Interviewer: The target is a bacterial cupin: MIVAHQRDVLGTRMSSADAENVLKKVLISPNEGWGGYVMRSFEIGPYGHTPKHQHAWPHINYILGGKGILHLDGKDYPVEAGSFAYVPGDQIHQFQNISSEPFAFICIVPEEGDK

The starting antibody Fv is: VH: QVQLVQSGAEVKKPGSSVKVSCKASGGSIRKSVISWVRQAPGQGLEWMGWIVSILDKTNYAQKFQGRVIITADESSNTAYMELNSLKSEDTAVYYCAKSEIEEEDNTTILDSYDFEIWGQGTMVTVSS VL: DIVLTQTPLSLPVSLGDQASISCRSSQSLLDWESGNPLHWYLQKPGQSPKLLIYKISNRASGVPDRFSGSGSGTDFTLKISRVEAEDLGVYFCSQSDSYFTVTFGAGTKLELK

How does it sit?

Designer: Structures and outcomes here are computed, so every binding verdict is a prediction from a modelled interface. Numbering runs sequentially along each chain; binder residues carry HC (heavy) or LC (light), and unprefixed residues are the target's.

In CDR-H3, HC T108 and HC L110 form backbone hydrogen bonds with G11, while HC E102 and HC E104 make salt bridges to R13. Both chains surround L10. In CDR-L1, LC W32 nestles among residues including M14, F42, P51 and H53, and CDR-L3 reaches D114.

Interviewer: What does LC L30G+W32F+Y99N do?

Designer: The modelled interface improves, making this the reference. LC F32 keeps M14, A19, P51 and H53 with a smaller ring. LC N99, in CDR-L3, trades the tyrosine's contacts with V26, S29 and D114 for a hydrogen bond to N31. LC position 30 has no steady contact either way. No single substitution can take the credit.

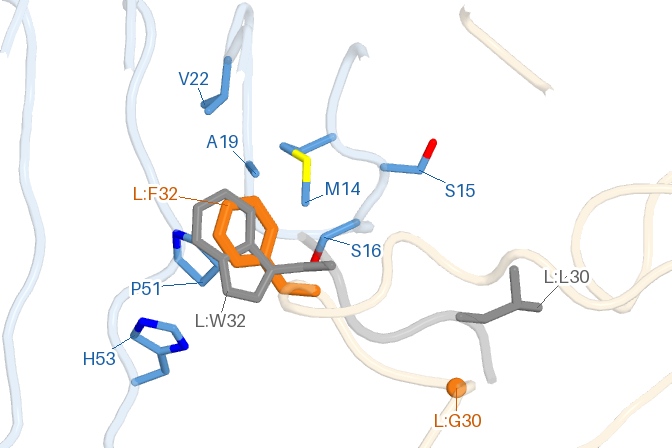
LC W32F and LC L30G near target M14, P51 and H53, with old side chains gray, new ones orange and target residues blue. Throughout, dashed lines are the polar contacts of just the one model drawn; the text follows the consensus of the predictions, so the two can differ.

Interviewer: And HC L55Y with LC F32L?

Designer: Predicted affinity is far lower. HC Y55, in CDR-H2, keeps D8 but loses L10, and LC L32 retains only H53. Both losses plausibly weaken hydrophobic packing.

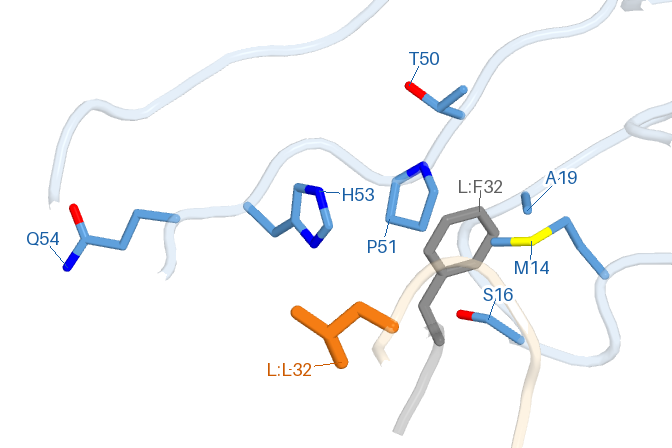
LC F32L near target M14, P51 and H53.

Interviewer: What about HC L55Y+D111Y?

Designer: The calculation strongly disfavors it. In the reference, HC L55 touches D8 and L10, and HC D111 in CDR-H3 pairs with R13. Tyrosine removes that charge, but the variant has no reliable placement, so the explanation stays tentative.

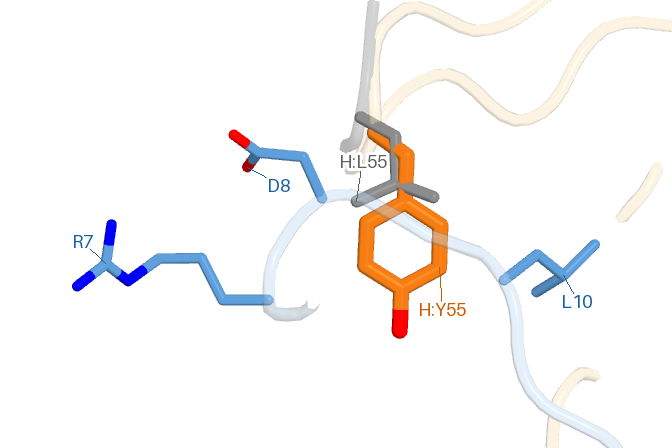
HC L55Y near target D8 and L10, with the variant laid onto the earlier design's pose.

Interviewer: How does LC G35S+D97E+N99E fare?

Designer: The modelled interface deteriorates. LC E99 exchanges the N31 hydrogen bond for contact with V26 and approaches the target's E32, suggesting repulsion. LC S35 only grazes the target, as the glycine did, and LC E97 loses a faint K115 contact.

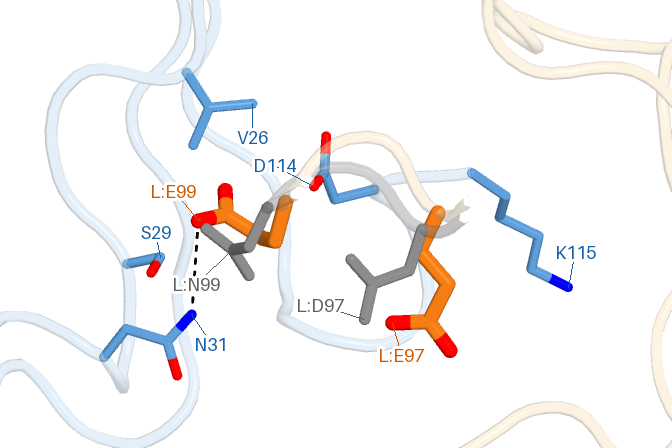
LC N99E and LC D97E near target V26, N31 and K115.

Interviewer: Take HC E104F+D111E with LC S98D.

Designer: That is predicted to be very damaging. HC F104 gives up a salt bridge to R13, though HC E111 keeps its own. LC D98 gains one to K24, but puts negative charge beside D114, where serine made a hydrogen bond. The lost pairing and the repulsion may both matter.

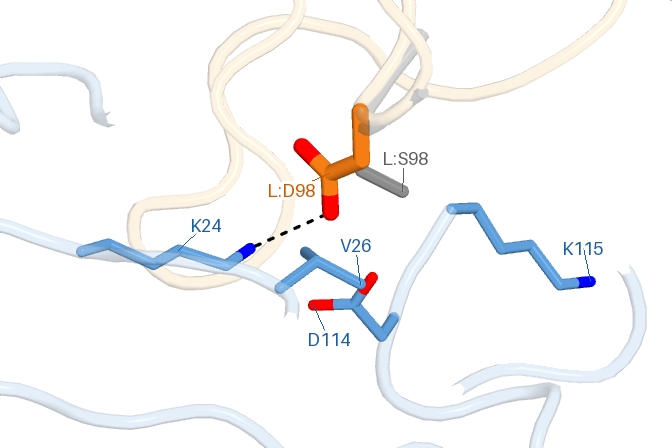
LC S98D near target K24, V26 and D114.

Interviewer: What comes of HC E104W with LC N99Q+F100W?

Designer: Predicted affinity is lower. LC Q99 still bonds to N31, and LC W100 adds T12 to its L10 contact. HC W104 lies against R13 and L23 without a salt bridge, and HC I109 loses R13. Extra bulk may be poor compensation for charge.

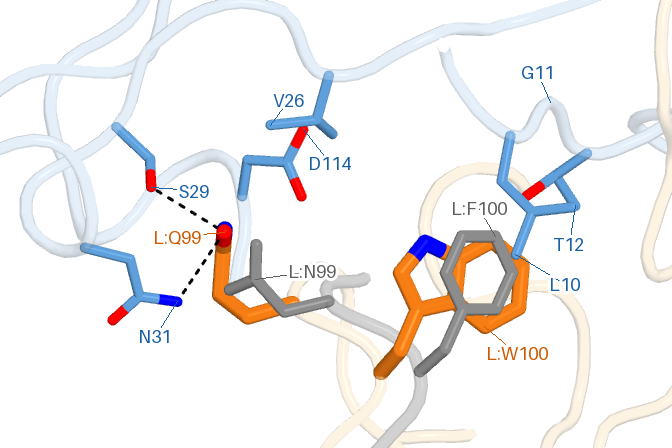
LC N99Q and LC F100W near target L10, T12 and N31.

Interviewer: And LC F32W+N99G?

Designer: The modelled interface deteriorates sharply. The restored tryptophan reaches V22, F42 and T50 but drops S16 and A19. LC G99 loses the N31 bond, and LC E33 approaches the like-charged D114, though it regains R40. The tryptophan's own share is unclear.

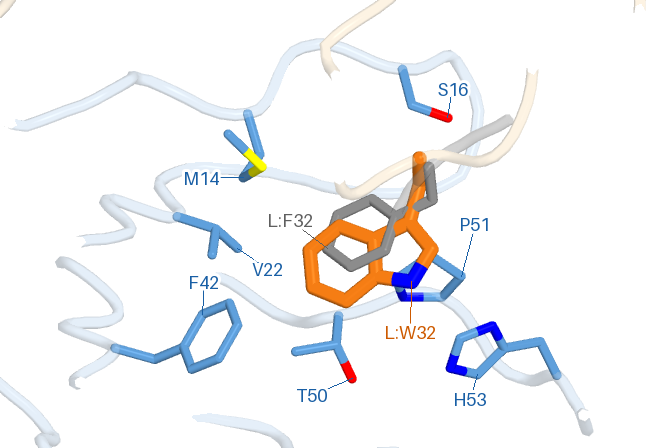
LC F32W near target M14, F42, P51 and H53.

Interviewer: What about HC T107N+L110I, in CDR-H3?

Designer: The calculation favors it, and it becomes the reference. HC N107 keeps the threonine's contact with K25, adding a hydrogen bond there and packing against L23. HC I110 retains L10 and G11 and gains a backbone bond to R13. Isoleucine suits extended backbones, which may help this strand-like pairing. LC N99 loses its N31 bond but now bonds to S29.

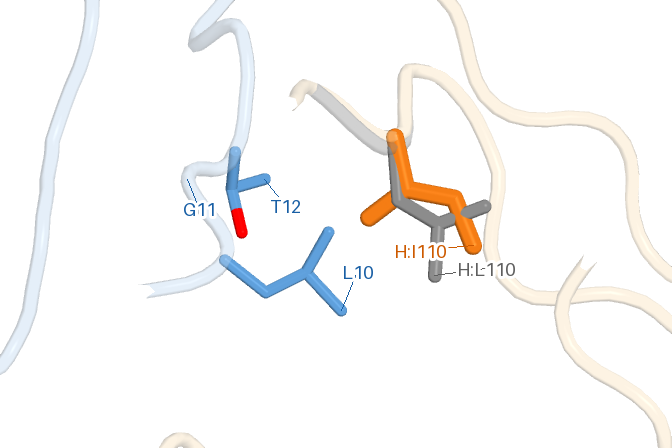
HC L110I near target L10, G11 and T12.

Interviewer: How about HC L55S+I109V+I110F?

Designer: Predicted affinity falls steeply. These positions previously covered D8, L10, R13 and L23. Serine removes hydrophobic surface and phenylalanine might crowd the strand, but the model cannot place this variant with confidence.

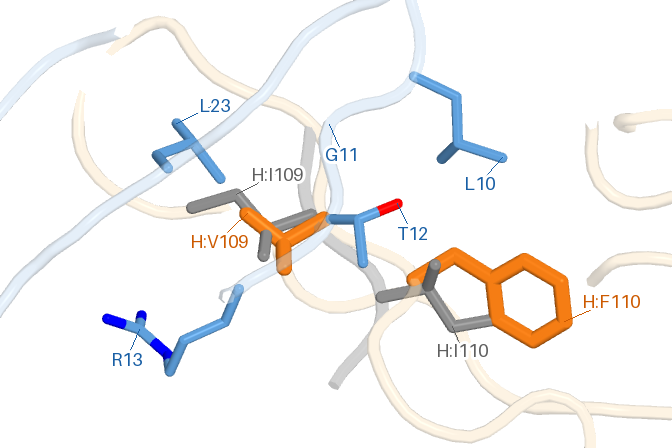
HC I109V and HC I110F near target L10, R13 and L23.

Interviewer: Next is HC I109G with LC G35R.

Designer: It is strongly disfavored by the calculation. Glycine removes the side chain resting on R13 and L23, and arginine adds bulk where LC G35 skimmed M14. Either could hurt; the resulting pose is too uncertain to say.

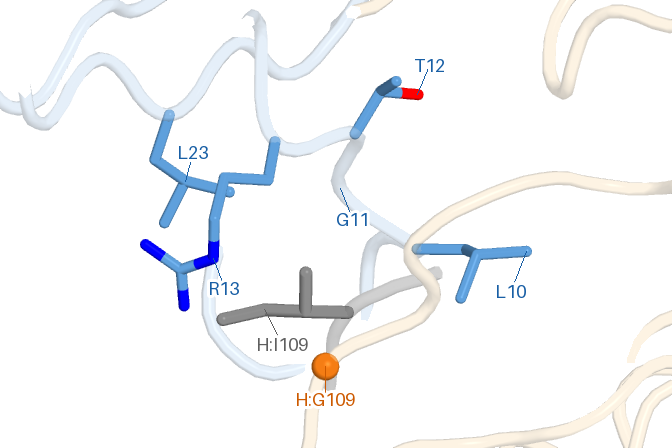
HC I109G near target R13 and L23, with the variant laid onto the earlier design's pose.

Interviewer: What happens with HC T108P and LC N99F+F100L?

Designer: The modelled interface deteriorates. HC P108 preserves the L10 contact and G11 backbone bond. However, LC F99 touches S29 without hydrogen bonding, LC L100 only brushes L10, and HC E102 loses its salt bridge to R13. Those losses seem likelier causes.

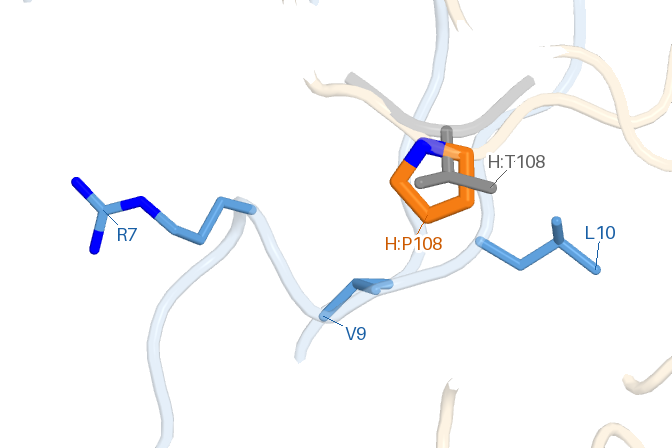
HC T108P near target R7, V9 and L10.

Interviewer: And LC D97Y+F100L?

Designer: The pair is predicted to be highly damaging. LC Y97 meets K115 more fully than aspartate did, but LC Q27 loses that contact. LC L100 no longer holds L10, suggesting that leucine lacks the necessary reach.

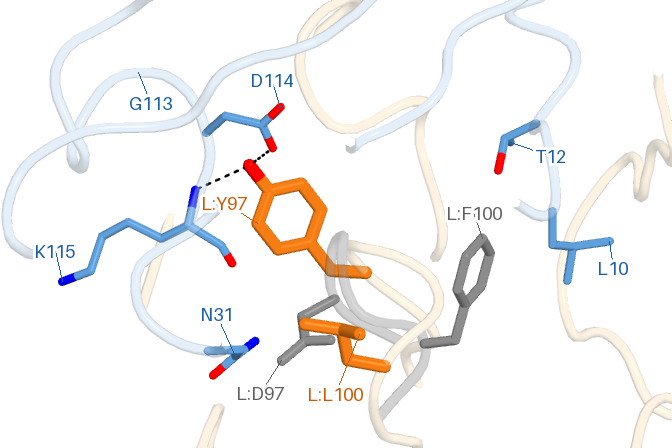
LC F100L and LC D97Y near target L10 and K115.

Interviewer: What of HC E104W with LC F100M?

Designer: Predicted affinity is lower. Methionine maintains the L10 contact, while HC W104 abandons R13 and merely grazes E43. The missing salt bridge is again a reasonable suspect.

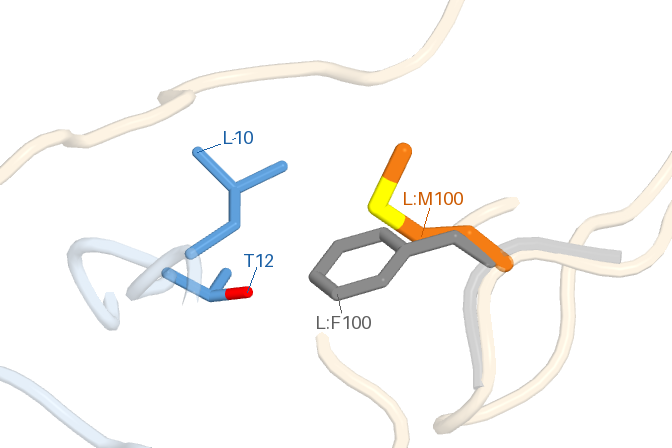
LC F100M near target L10 and T12.

Interviewer: How does HC N106R+D111S do?

Designer: The calculation disfavors it heavily. In the reference, HC N106 lightly touches R7 and K25, and HC D111 lightly touches R13. Making the loop more positive could be costly beside these basic residues, though no dependable pose emerges to support that.

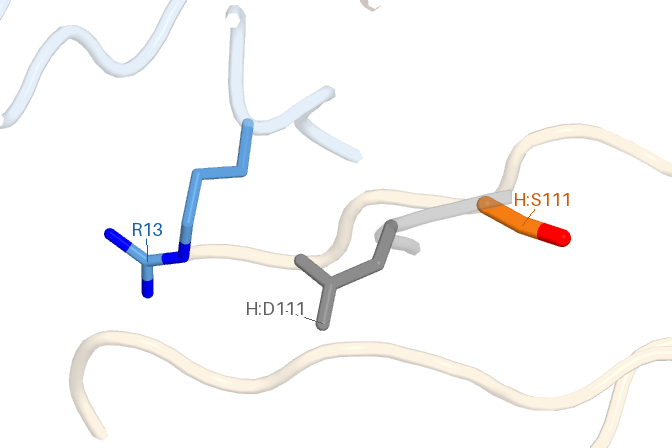
HC D111S near target R13, with the variant laid onto the earlier design's pose.

Interviewer: And HC I110N with LC F100I?

Designer: Predicted affinity is much lower. LC I100 still meets L10, but HC N110 loses both L10 and the backbone bonds to G11 and R13. HC E102 also loses its salt bridge. Perhaps the hydrophobic side chain holds the backbone in register.

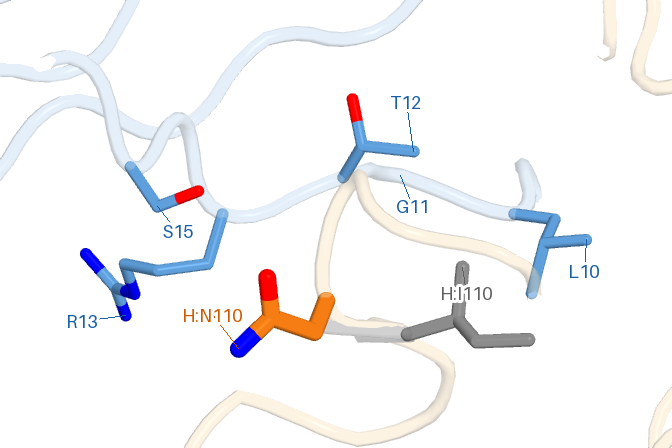
HC I110N near target L10, G11 and R13.

Interviewer: What does HC D105G+I109V give?

Designer: It is predicted to be advantageous and becomes the reference. HC V109 keeps R13 and L23, and HC position 105 makes no steady contact before or after. LC E33 gains a backbone bond to K24 and a salt bridge to R40. Glycine might relax the loop, but the local contacts don't explain the gain.

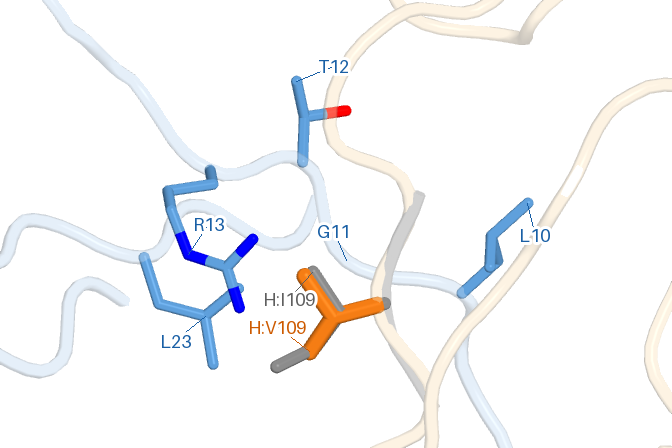
HC I109V near target R13 and L23.

Interviewer: And HC E104D with LC F32Y?

Designer: The modelled interface deteriorates. HC D104 still pairs with R13, but HC D111 lets go of it. LC Y32 keeps M14 and P51 and gains H53 while losing A19 and V22, and LC N99 loses its S29 bond. The shorter acid or the added hydroxyl could be responsible.

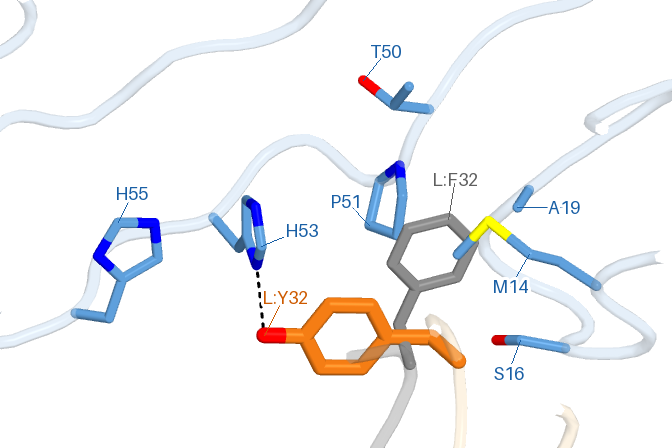
LC F32Y near target M14, A19, P51 and H53.

Interviewer: Which design comes out best overall?

Designer: The one carrying HC D105G+T107N+I109V+L110I and LC L30G+W32F+Y99N. Its interface is confidently modelled, and its predicted affinity is far higher than the start's: VH: QVQLVQSGAEVKKPGSSVKVSCKASGGSIRKSVISWVRQAPGQGLEWMGWIVSILDKTNYAQKFQGRVIITADESSNTAYMELNSLKSEDTAVYYCAKSEIEEEGNNTVIDSYDFEIWGQGTMVTVSS VL: DIVLTQTPLSLPVSLGDQASISCRSSQSLGDFESGNPLHWYLQKPGQSPKLLIYKISNRASGVPDRFSGSGSGTDFTLKISRVEAEDLGVYFCSQSDSNFTVTFGAGTKLELK

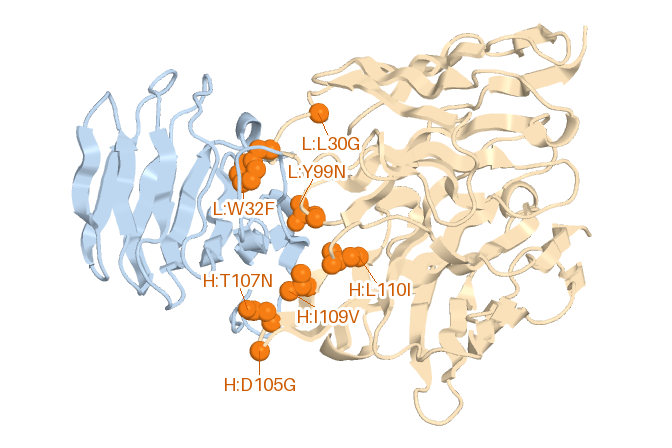
The whole final complex, with the target pale blue, the binder pale orange and side chains that differ from the start as orange spheres.

Interviewer: What does this target want from a binder?

Designer: The predictions favor CDR-H3 pairing its backbone with G11 and R13, with valine at HC 109, isoleucine at HC 110, and HC N107 bonding to K25. They favor acids around R13, from HC E102, HC E104 and HC D111, and hydrophobic cover for L10, including HC L55 and LC F100. They also favor phenylalanine at LC 32 against M14 and P51, LC E33 paired with R40, and small, neutral hydrogen-bonding residues at LC 98 and LC 99.

They argue against removing acids near R13, stripping hydrophobic contact from L10, or adding negative charge beside D114 or E32. Since substitutions always came in groups, each preference remains an inference.